# Designing an antibody against a DUF488 domain protein: questions and answers, swap by swap

Q: What chemical problem does this site pose?

A: The target is a DUF488 domain-containing protein from a candidate division WOR-3 bacterium, and the binder is an antibody variable fragment with a heavy chain (HC) and a light chain (LC). The site mixes two demands. It is crowded with lysine and arginine, whose charges want partners, yet it also exposes tryptophan and phenylalanine, which want to be covered by something that fits. A binder has to serve both. Structures and effects alike are computed, not measured: each reported effect rests on how a structure prediction model scores the interface.

Residues are numbered sequentially along each chain, so antibody numbers may differ from standard schemes.

Target sequence: MLKLIYTLGTGTRGIDNFLKIIKNFHIETVVDVRRFPTSKIEDFKKERLLLRCLKEGIEYIHLGDELGGYRKGGYEKWTKSDAFKSGIDKVAKIANNKIVCIICAETLPWKCHRRFIGKKLLTMGYRVIHIIDEKHTWVPKNESSKQMAFK

Starting design: VH: QVQLVQSGAEVKKPGASVKLSCKASGFTLADDYVSWVRQAPGQGLEWMGEIDLIDDETNYAQKFQGRVTITADTSTSTAYMELSSLRSEDTAVYYCARHPPDIYSVVTGNPVNDRVSWGQGTLVTVSS VL: DIQMTQSPSSLSASVGDKVTITCHASQGIRNYLAWYQQKPGKAPKPLIYAASNLQSGVPSRFSGGGSGADYTLTISSLQPEDFATYYCQQFYRYPYTFGQGTKVEIK

A model of the two together, with the target as the first chain:
């Protein structure tokens, strides 16, 4: 079964722009994969972001313990852990019923650990689209990019 | 000024190896793809392979698999191509080319990046 | 591998002529196609990316079109500096193959 999963970085954008993007892509559940879900922007701190999503009817789930970055030995090694596999299974279960967006802080997906989460989900039969902004996405050349470059 | 500067011409005997360099000037090689393309005298362009600097992965045309090695040193912003077991038919101009990450338009679904850069080319002559 | 076939292999034209070069892929490539201009002794110069988008600094007399497996490069009014060899390249699947080239010569 091939379901579509989005990713998005909070970056330096404001919360209103973030929620506009989320709604434009019809996302129903935000999965926050920041190991430490804090920010210089108050609305992107975990508790505030949860409330702002809830106000818009969007579910918020934090999987930072399972899928968060900042791992000793690098994130690629972390993808082999039982915790990572458990987090991936949780994302997959949600994505089978809801339109899911995985979020982290970095704007550029190729600089963020979420690209490894995307790689894993792709091997499980999901389509993964990394959102950059309202008008732009990224799909890696070597990750079945031809299957993902439709619009 | 943004450019790729390639190493100088080489003359080699059959059976030897050659290692060419391609240095970024005016920018850094960090999140790019660097490909190598050759052109034999009077012939068309032939894609040899590329390195993805994001994932440090390489892909080679089957014709060159086992003879070509593409590497990069991001600390010096330099890409390399080594071709082994040279034959006379490997006589060609060798180009490096840099492509940024492919960003797609939501409206069209098409790539929007236009920042492709080519090196000046390096002549490799293989003669007995 | 995806085979890229350009037509014609060469052509002769006069300044001011409209020139159309075609590129046929052995399968659909979903607009992952670029066009290049190459003059003798020089590196290829990018003209068109994503089938139809003009590279920065390329004159507007150049345009790209097509979809699926069939693409065109058009020069609306040929200029003296446009006599060169033109190549298409697909970026859909490895290896990223080129067409064999189309030489545009002065008549």
């Amino acid at each position: 079964m091939l379901k579509l999963i989005y990713t998005l970085g909070t970056g330096t954008r404001g919360i209103d722009n973030f929620l506009k993007i989320i709604k434009n892509f019809h996302i129903e559940t935000v999965v926050d994969v920041r190991r430490f879900p804090t920010s210089k922007i108050e609305d992107f701190k975990k508790e505030r972001l949860l409330l702002r999503c809830l106000k818009e009817g969007i579910e918020y789930i934090h999987l930072g313990d399972e899928l968060g970055g900042y791992r000793k030995g690098g994130y690629e090694k972390w993808t082999k852990s039982d915790a990572f596999k458990s987090g991936i299974d949780k994302v997959a279960k949600i994505a089978n019923n809801k339109i899911v967006c995985i979020i982290c802080a970095e704007t550029l997906p190729w600089k963020c650990h979420r690209r490894f989460i995307g790689k894993k989900l792709l091997t499980m039969g999901y389509r993964v689209i990394h959102i950059i902004d309202e008008k732009h996405t990224w799909v890696p050349k070597n990750e079945s990019s031809k299957q993902m470059a439709f619009k | 000024q943004v450019q790729l500067v390639q190493s100088g011409a080489e003359v080699k005997k059959p059976g030897a190896s050659v290692k060419l360099s391609c240095k970024a000037s005016g920018f850094t090689l960090a999140d790019d793809y660097v490909s190598w393309v050759r052109q034999a005298p009077g012939q068309g362009l032939e894609w040899m392979g590329e390195i993805d600097l994001i994932d440090d992965e390489t892909n080679y045309a089957q014709k060159f698999q086992g003879r070509v090695t593409i590497t990069a040193d991001t600390s010096t912003s330099t890409a390399y191509m080594e071709l082994s077991s040279l034959r006379s038919e490997d006589t060609a101009v060798y180009y490096c080319a840099r492509h940024p990450p492919d960003i797609y338009s939501v409206v069209t679904g098409n790539p929007v990046n236009d920042r492709v850069s080519w090196g000046q080319g390096t002549l490799v002559t293989v003669s007995s | 591998d995806i085979q890229m076939t350009q037509s014609p292999s060469s052509l002769s034209a006069s300044v001011g002529d409209k020139v159309t070069i075609t590129c046929h892929a052995s399968q659909g490539i979903r607009n992952y196609l670029a066009w290049y201009q190459q003059k003798p002794g020089k590196a290829p110069k990018p003209l068109i990316y994503a089938a139809s988008n003009l590279q920065s600094g390329v004159p507007s007399r150049f345009s790209g079109g097509g979809s699926g497996a069939d693409y065109t490069l058009t020069i609306s009014s040929l200029q003296p500096e446009d006599f060169a060899t033109y190549y298409c390249q697909q970026f859909y699947r490895y290896p990223y193959t080129f067409g064999q080239g189309t030489k545009v010569e002065i008549k």

On the target, the basic residues include Lys111, Arg115, Lys119, Lys141 and Lys146, and the aromatic ones include Trp110, Trp138 and Phe150. Each mutant below is compared with the incumbent, the best design so far, which at first is the starting design.

## LC Tyr94 to Phe

Q: LC Tyr94 sits in CDR-L3. The starting design has no reliably modelled pose, so its contacts are unknown. How does swapping Tyr94 to Phe, which removes only a hydroxyl, alter the way the binder recognises the target?

A: Recognition is predicted to stay about the same, and the incumbent stays. The mutant has no reliable pose either, so no contact can explain the result. The swap is small, and the ring remains.

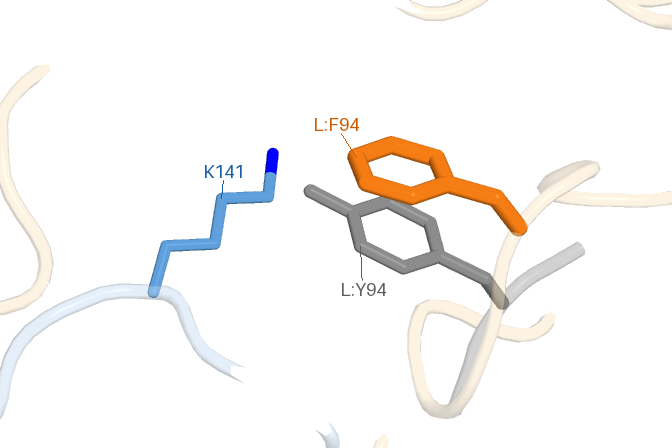
Close-up of LC Tyr94 to Phe near target Lys141, with the old side chain in gray, the new one in orange and the target in blue. Dashes in these pictures mark polar contacts in a single prediction; some don't hold up in repeat predictions, and the text doesn't count them.

## HC Gly109 to Lys with LC Tyr92 to Ile

Q: This mutant carries two swaps: Gly109 to Lys in CDR-H3, which adds a long charged side chain, and Tyr92 to Ile in CDR-L3, which trades an aromatic ring for a smaller greasy group. The old contacts of both are still unknown. Does the double mutant hold onto the target as well as before?

A: Yes, about as well, by prediction, so the incumbent is unchanged. The new contacts are as uncertain as the old. Two opposing effects could also cancel here, so neither swap can be called harmless by itself.

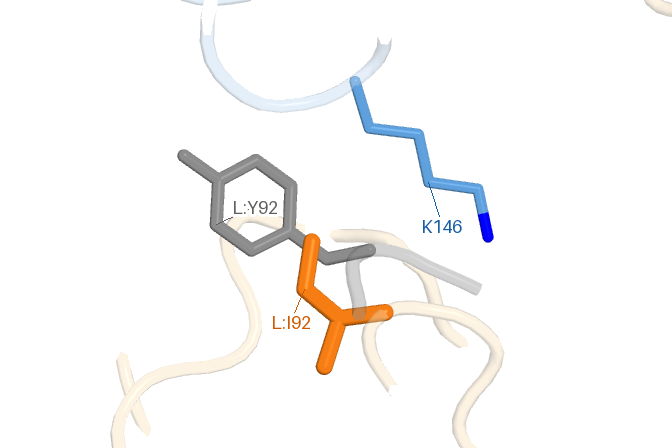
Close-up of LC Tyr92 to Ile near target Lys146.

## HC Asp52 to Arg

Q: Asp52 lies in CDR-H2, and its contacts in the incumbent are not reliably modelled. Is binding gained or reduced when this acid becomes Arg?

A: Reduced, according to the prediction, and the incumbent stays. No dependable pose emerges to show why. One plausible reason is charge: the swap puts a positive side chain where a negative one was, against a target surface rich in positive charge.

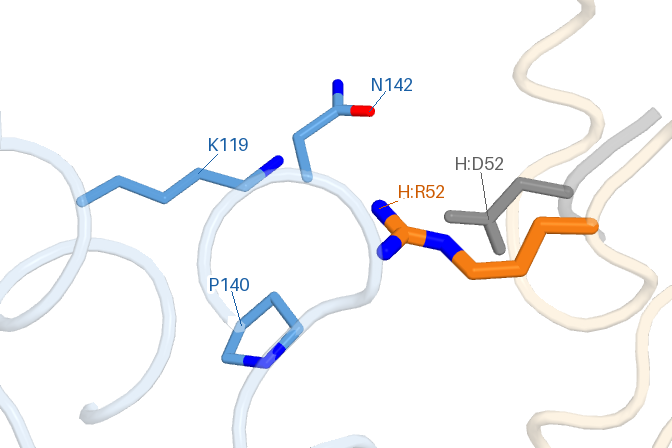
Close-up of HC Asp52 to Arg near target Lys119, Pro140 and Asn142.

## HC Ser105 to Gly

Q: Ser105 is in CDR-H3, again with no trustworthy contacts to report. Does trimming it to Gly improve predicted binding to the target?

A: No, the model expects it to make binding worse, and the incumbent is kept. Contacts cannot explain this, as the pose remains unreliable. Glycine is the most flexible residue, so a looser loop is a possible cause.

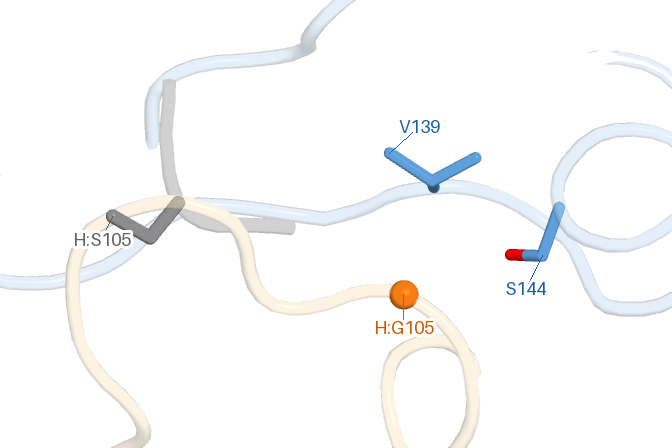
Close-up of HC Ser105 to Gly near target Val139 and Ser144, with the old binder laid onto the new pose.

## HC Asp102 to Glu

Q: Asp102 is also in CDR-H3, and its partners in the incumbent are unknown. The swap to Glu keeps the negative charge and lengthens the side chain by one carbon. Compare this mutant with the incumbent: which is predicted to bind the target more tightly?

A: The Glu102 mutant, by a large margin, and it becomes the new incumbent. Glu102 is now modelled packing against target Lys141. The extra length probably helps the acid reach that lysine.

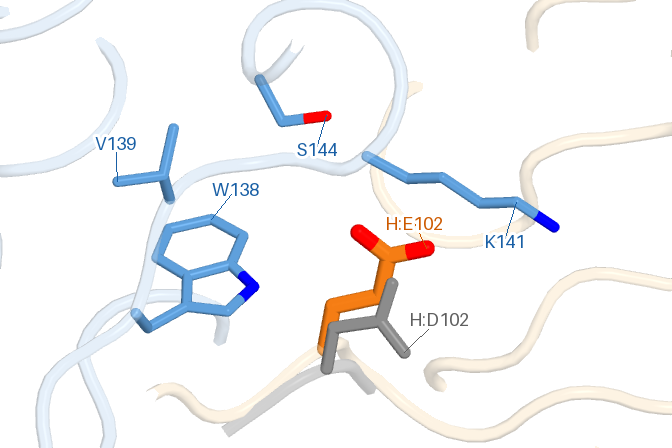
Close-up of HC Asp102 to Glu near target Trp138, Val139, Lys141 and Ser144.

## HC Asp55 to Glu with HC Pro111 to Leu

Q: With contacts now visible, Asp55 in CDR-H2 forms salt bridges with target Arg115 and Lys119, while Pro111 in CDR-H3 has no steady contact with the target. What is the expected outcome of swapping Asp55 to Glu and Pro111 to Leu together?

A: Probably improved binding, and this double mutant becomes the incumbent. Glu55 keeps both salt bridges, Leu111 still has no steady contact, and the LC Tyr92 backbone loses a hydrogen bond to target Ser145. The contacts therefore do not explain the gain, and the pair must share the credit.

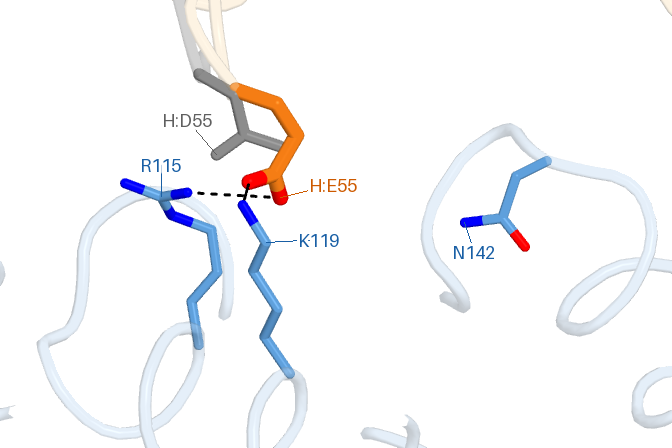
Close-up of HC Asp55 to Glu near target Arg115, Lys119 and Asn142.

## HC Glu102 to Phe

Q: Glu102 packs against target Lys141 in the incumbent. How does replacing it with Phe, a bulky uncharged ring, alter the way the binder recognises the target?

A: Recognition is predicted to worsen, so the incumbent remains. Phe102 still packs on Lys141, and HC Asp31 even picks up a hydrogen bond to target Trp110. What is missing is the negative charge beside a lysine, which likely accounts for the loss.

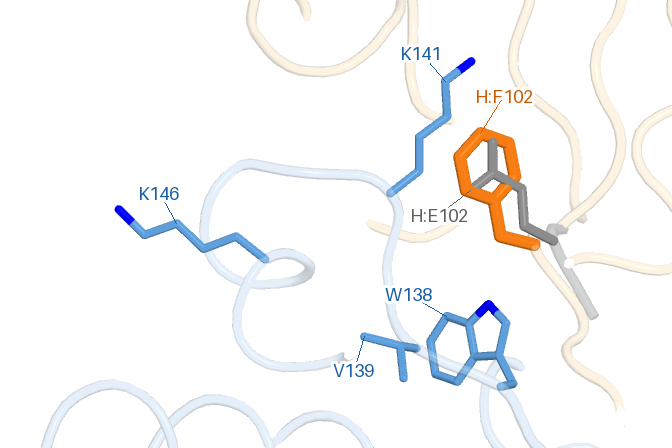
Close-up of HC Glu102 to Phe near target Trp138, Val139, Lys141 and Lys146.

## HC Pro101 to Phe

Q: Pro101, in CDR-H3, packs against target Trp110. Does the mutant with Phe here still hold onto the target as well as before?

A: No, it is predicted to hold on far less well, and the incumbent stays. The model no longer places the binder reliably, so no new contacts can be read. Phe is larger than Pro and lacks its rigid ring in the backbone, so a poor fit is a reasonable guess.

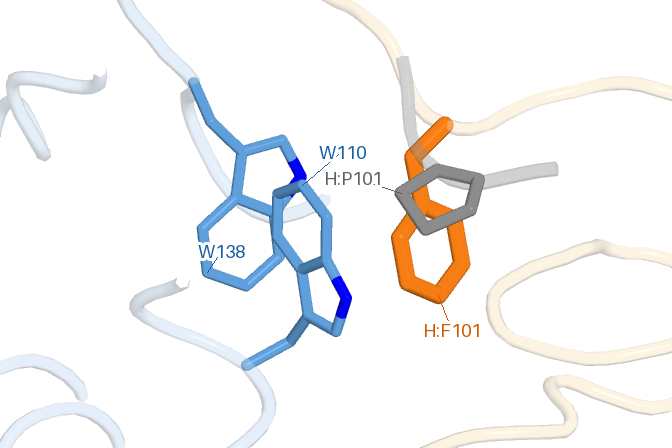
Close-up of HC Pro101 to Phe near target Trp110 and Trp138.

## HC Glu102 to Asp

Q: This swap returns position 102 to the shorter acid, now in the improved background where Glu102 packs on target Lys141. Is binding gained or reduced?

A: Reduced, the model predicts, and Glu102 is retained. Asp102 makes only light contact with target Thr137, Trp138, Val139 and Lys141. It keeps the charge but loses length, so reach appears to matter as well as charge.

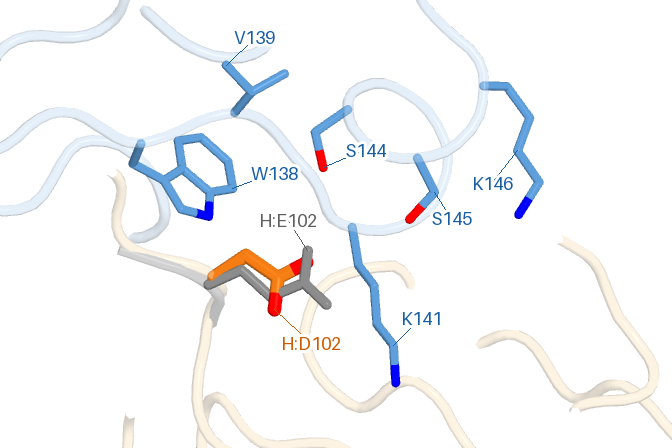
Close-up of HC Glu102 to Asp near target Trp138, Val139, Lys141, Ser144, Ser145 and Lys146.

## HC Ile103 to Leu

Q: Ile103 in CDR-H3 packs against target Trp110, Ile132 and His136. Does swapping it to Leu, a greasy residue of equal size but different branching, improve predicted binding to the target?

A: No, the effect is expected to be roughly neutral, and the incumbent stays. Leu103 keeps Trp110 but exchanges Ile132 and His136 for Trp138. One hydrophobic surface seems to stand in for the other.

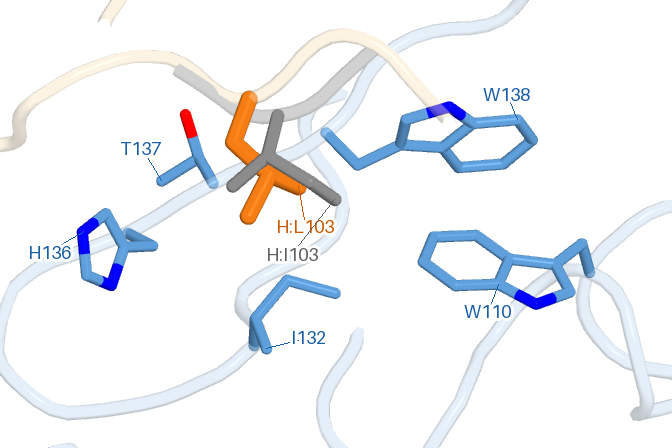
Close-up of HC Ile103 to Leu near target Trp110, Ile132, His136, Thr137 and Trp138.

## HC Tyr33 to Asp with HC Ser105 to Asp

Q: Tyr33 in CDR-H1 packs on target Lys141, and Ser105 lightly touches target Lys135. Both become Asp. Compare this double mutant with the incumbent: which is predicted to bind the target more tightly?

A: Neither; they look about equivalent, and the incumbent is kept. Asp33 packs on Lys141 and adds a salt bridge to it, while Asp105 still makes only slight contact with Lys135. Elsewhere, Glu102 gains a salt bridge with target Lys146 and Asp31 a hydrogen bond to Trp110. The new charge pairs may merely offset the lost aromatic ring.

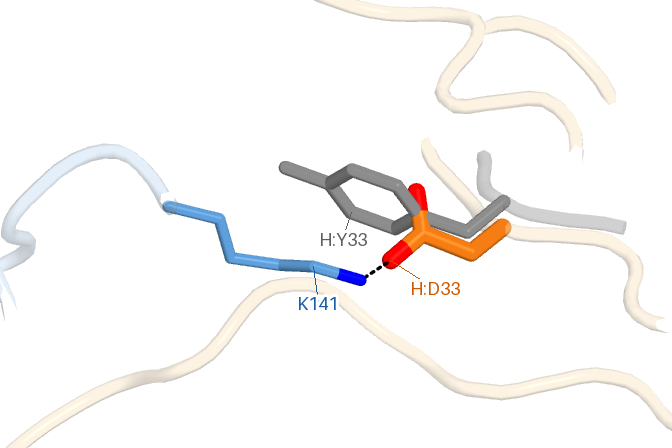
Close-up of HC Tyr33 to Asp near target Lys141.

## HC Tyr33 to Lys with HC Ser105 to Thr

Q: The same two positions change again, from the same contacts: Tyr33 packing on target Lys141 and Ser105 lightly touching Lys135. What is the expected outcome when they become Lys and Thr?

A: Probably much diminished binding, so the incumbent stands. Lys33 only grazes Lys141, Thr105 touches Lys135 as lightly as Ser did, and LC Tyr96 no longer packs on Lys141. Asp31 does gain a hydrogen bond to Trp110. Repulsion between two lysines is a likely contributor, though the pair was not separated.

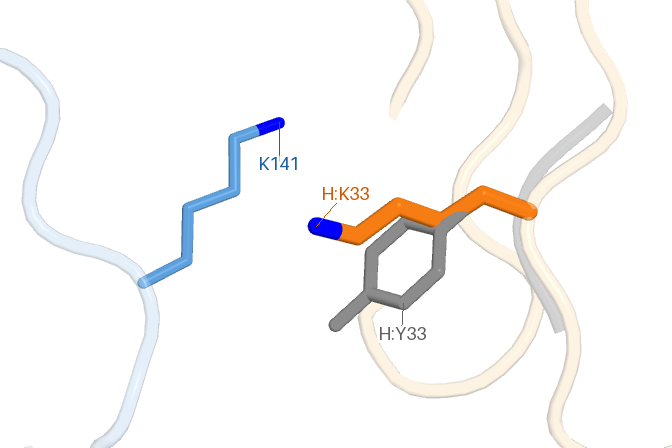
Close-up of HC Tyr33 to Lys near target Lys141.

## HC Tyr104 to Glu with LC Tyr96 to Gln

Q: Tyr104 in CDR-H3 shares a backbone-to-backbone hydrogen bond with target Thr137 and packs on Val139 and Ala149. LC Tyr96 in CDR-L3 packs on Lys141 and hydrogen-bonds to Lys146. How does changing them to Glu and Gln alter the way the binder recognises the target?

A: Recognition is predicted to worsen, and the incumbent remains. Glu104 keeps the backbone bond and Val139 but loses Ala149; Gln96 barely reaches Lys141 and drops the bond to Lys146. New contacts to Lys141 from HC His99, HC Glu102 and LC Tyr94 do not make up for it. Losing two aromatic rings may be the cause, with the blame unassigned between them.

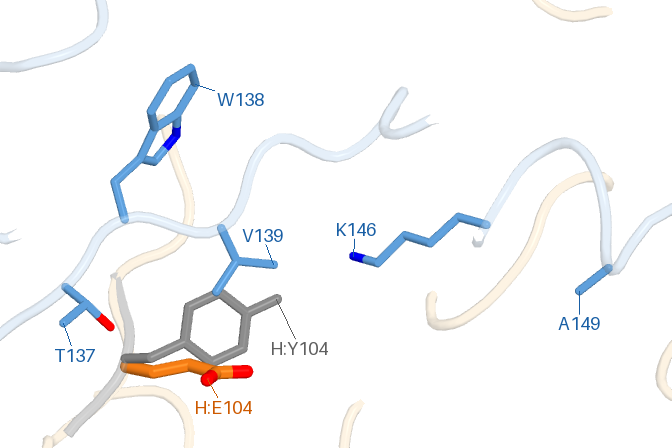
Close-up of HC Tyr104 to Glu near target Thr137, Trp138, Val139, Lys146 and Ala149.

## HC Tyr104 to Phe

Q: Here Tyr104 changes alone, from the same contacts with target Thr137, Val139 and Ala149. Does the mutant, which lacks only the hydroxyl, hold onto the target as well as before?

A: No, it is predicted to hold on less well, and Tyr104 stays in the incumbent. Phe104 keeps the backbone bond to Thr137 but packs on Met148 instead of Val139 and Ala149, and Glu102 gains a hydrogen bond to target Ser144. Since the ring survives, the polar hydroxyl itself seems to be worth something.

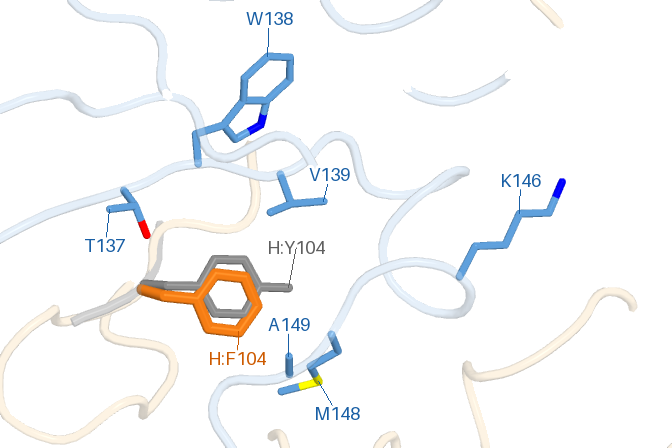
Close-up of HC Tyr104 to Phe near target Thr137, Trp138, Val139, Lys146, Met148 and Ala149.

## HC Pro101 to Leu with HC Tyr104 to Ser

Q: Pro101 packs on target Trp110, and Tyr104 has its backbone bond to Thr137 plus packing on Val139 and Ala149. Is binding gained or reduced when they become Leu and Ser?

A: Reduced, by prediction, and the incumbent stays. Leu101 packs on both Trp110 and Trp138, but Ser104 keeps only the backbone bond. The whole pose shifts: Asp31, LC Tyr92 and LC Tyr96 gain hydrogen bonds, while HC Ile54 leaves Arg115. The missing ring at 104 may contribute, but the swaps are not separated.

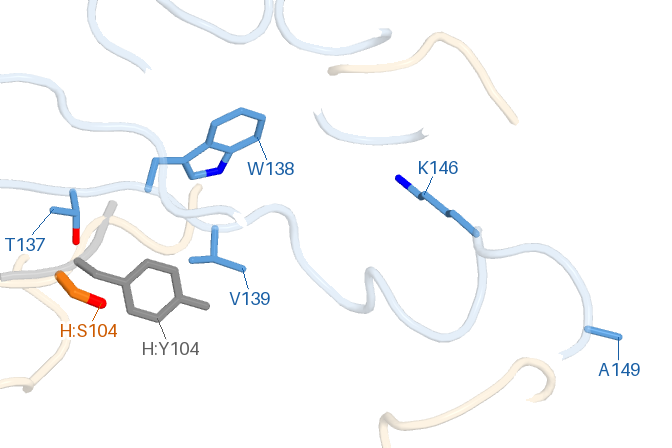
Close-up of HC Tyr104 to Ser near target Thr137, Trp138, Val139, Lys146 and Ala149.

## HC Gly109 to Arg

Q: Gly109, in CDR-H3, lightly touches target Ala149 and Phe150. Does giving it a long, positively charged Arg side chain improve predicted binding to the target?

A: Yes, and this mutant becomes the incumbent. Arg109 itself makes only light contact, with Phe150 and Lys151. Other changes accompany it: the Tyr104 side chain now hydrogen-bonds to the backbone of Ala149, Glu102 forms a backbone-to-backbone bond with Val139, and Glu55 packs on Lys119. Some packing on Lys141 and His136 is lost. The benefit may be indirect, since Arg's own contacts do not explain it.

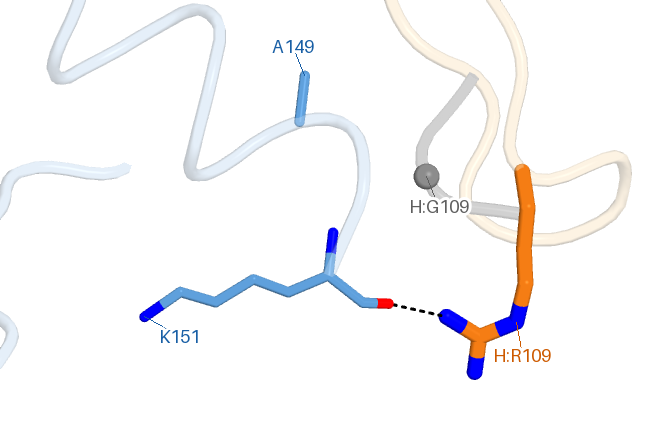
Close-up of HC Gly109 to Arg near target Ala149 and Lys151.

## HC Glu55 to Lys with HC Tyr104 to Trp

Q: Glu55 holds salt bridges with target Arg115 and Lys119. Tyr104 bonds through its backbone to Thr137 and through its side chain to the backbone of Ala149, and packs on Ala149 and Phe150. They become Lys and Trp. Which is predicted to bind the target more tightly, this mutant or the incumbent?

A: The incumbent does, by a wide margin. The mutant has no reliable pose, so its contacts cannot be read. Placing Lys opposite Arg115 and Lys119 should be repulsive, but the Trp swap may also do harm.

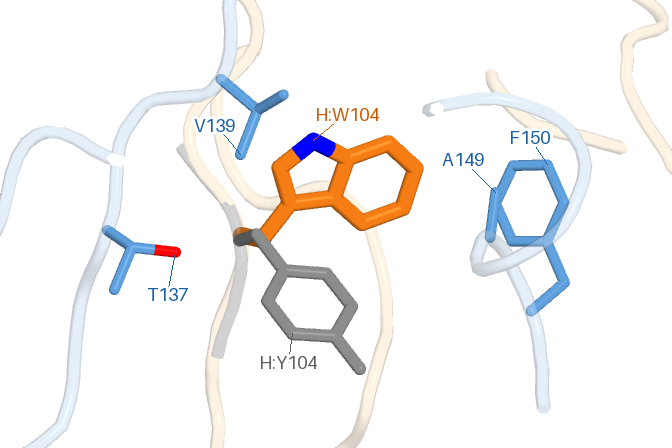
Close-up of HC Tyr104 to Trp near target Thr137, Val139, Ala149 and Phe150.

## The final design

Q: Which design is the overall best?

A: The last incumbent, carrying HC Asp102 to Glu, Asp55 to Glu, Pro111 to Leu and Gly109 to Arg. It is predicted to bind far better than the starting design, with a confidently modelled interface.

Final design: VH: QVQLVQSGAEVKKPGASVKLSCKASGFTLADDYVSWVRQAPGQGLEWMGEIDLIEDETNYAQKFQGRVTITADTSTSTAYMELSSLRSEDTAVYYCARHPPEIYSVVTRNLVNDRVSWGQGTLVTVSS VL: DIQMTQSPSSLSASVGDKVTITCHASQGIRNYLAWYQQKPGKAPKPLIYAASNLQSGVPSRFSGGGSGADYTLTISSLQPEDFATYYCQQFYRYPYTFGQGTKVEIK

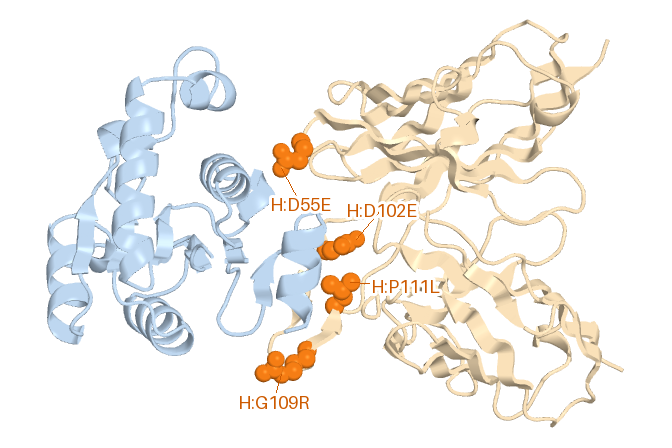
The whole final complex, with the target in pale blue, the binder in pale orange and the side chains that differ from the start as orange spheres.

## What this target wants from a binder

Q: Which positions carry the interface, and what does each need?

A: The predictions favor acids facing the basic patch. At HC 102, Glu outperforms both Asp and Phe, so charge and length both appear useful near Lys141. At HC 55, an acid pairs with Arg115 and Lys119; Lys there fares very badly, though only alongside a second swap.

They also favor a close fit around the aromatics. HC Pro101 covers Trp110, and Phe in its place is strongly disfavored. HC 103 accepts either Ile or Leu. HC 104 wants Tyr: Phe alone is worse, and Glu, Ser and Trp all lose ground in paired mutants.

At HC 33, Tyr packs on Lys141 and Asp seems tolerable, while Lys looks risky; each was tested with a change at 105. Arg helps at HC 109 for reasons that stay unclear, whereas Lys there, paired with an LC swap in the starting design, brought no gain. On the light chain, Tyr32, Phe91, Tyr92 and Tyr96 gather around Lys146, but their individual worth remains untested or unresolved.

Q: What is best avoided?

A: The predictions advise against new positive charge facing Lys141 or the Arg115 and Lys119 pair, bulk at HC 101, and the loss of the Tyr104 hydroxyl.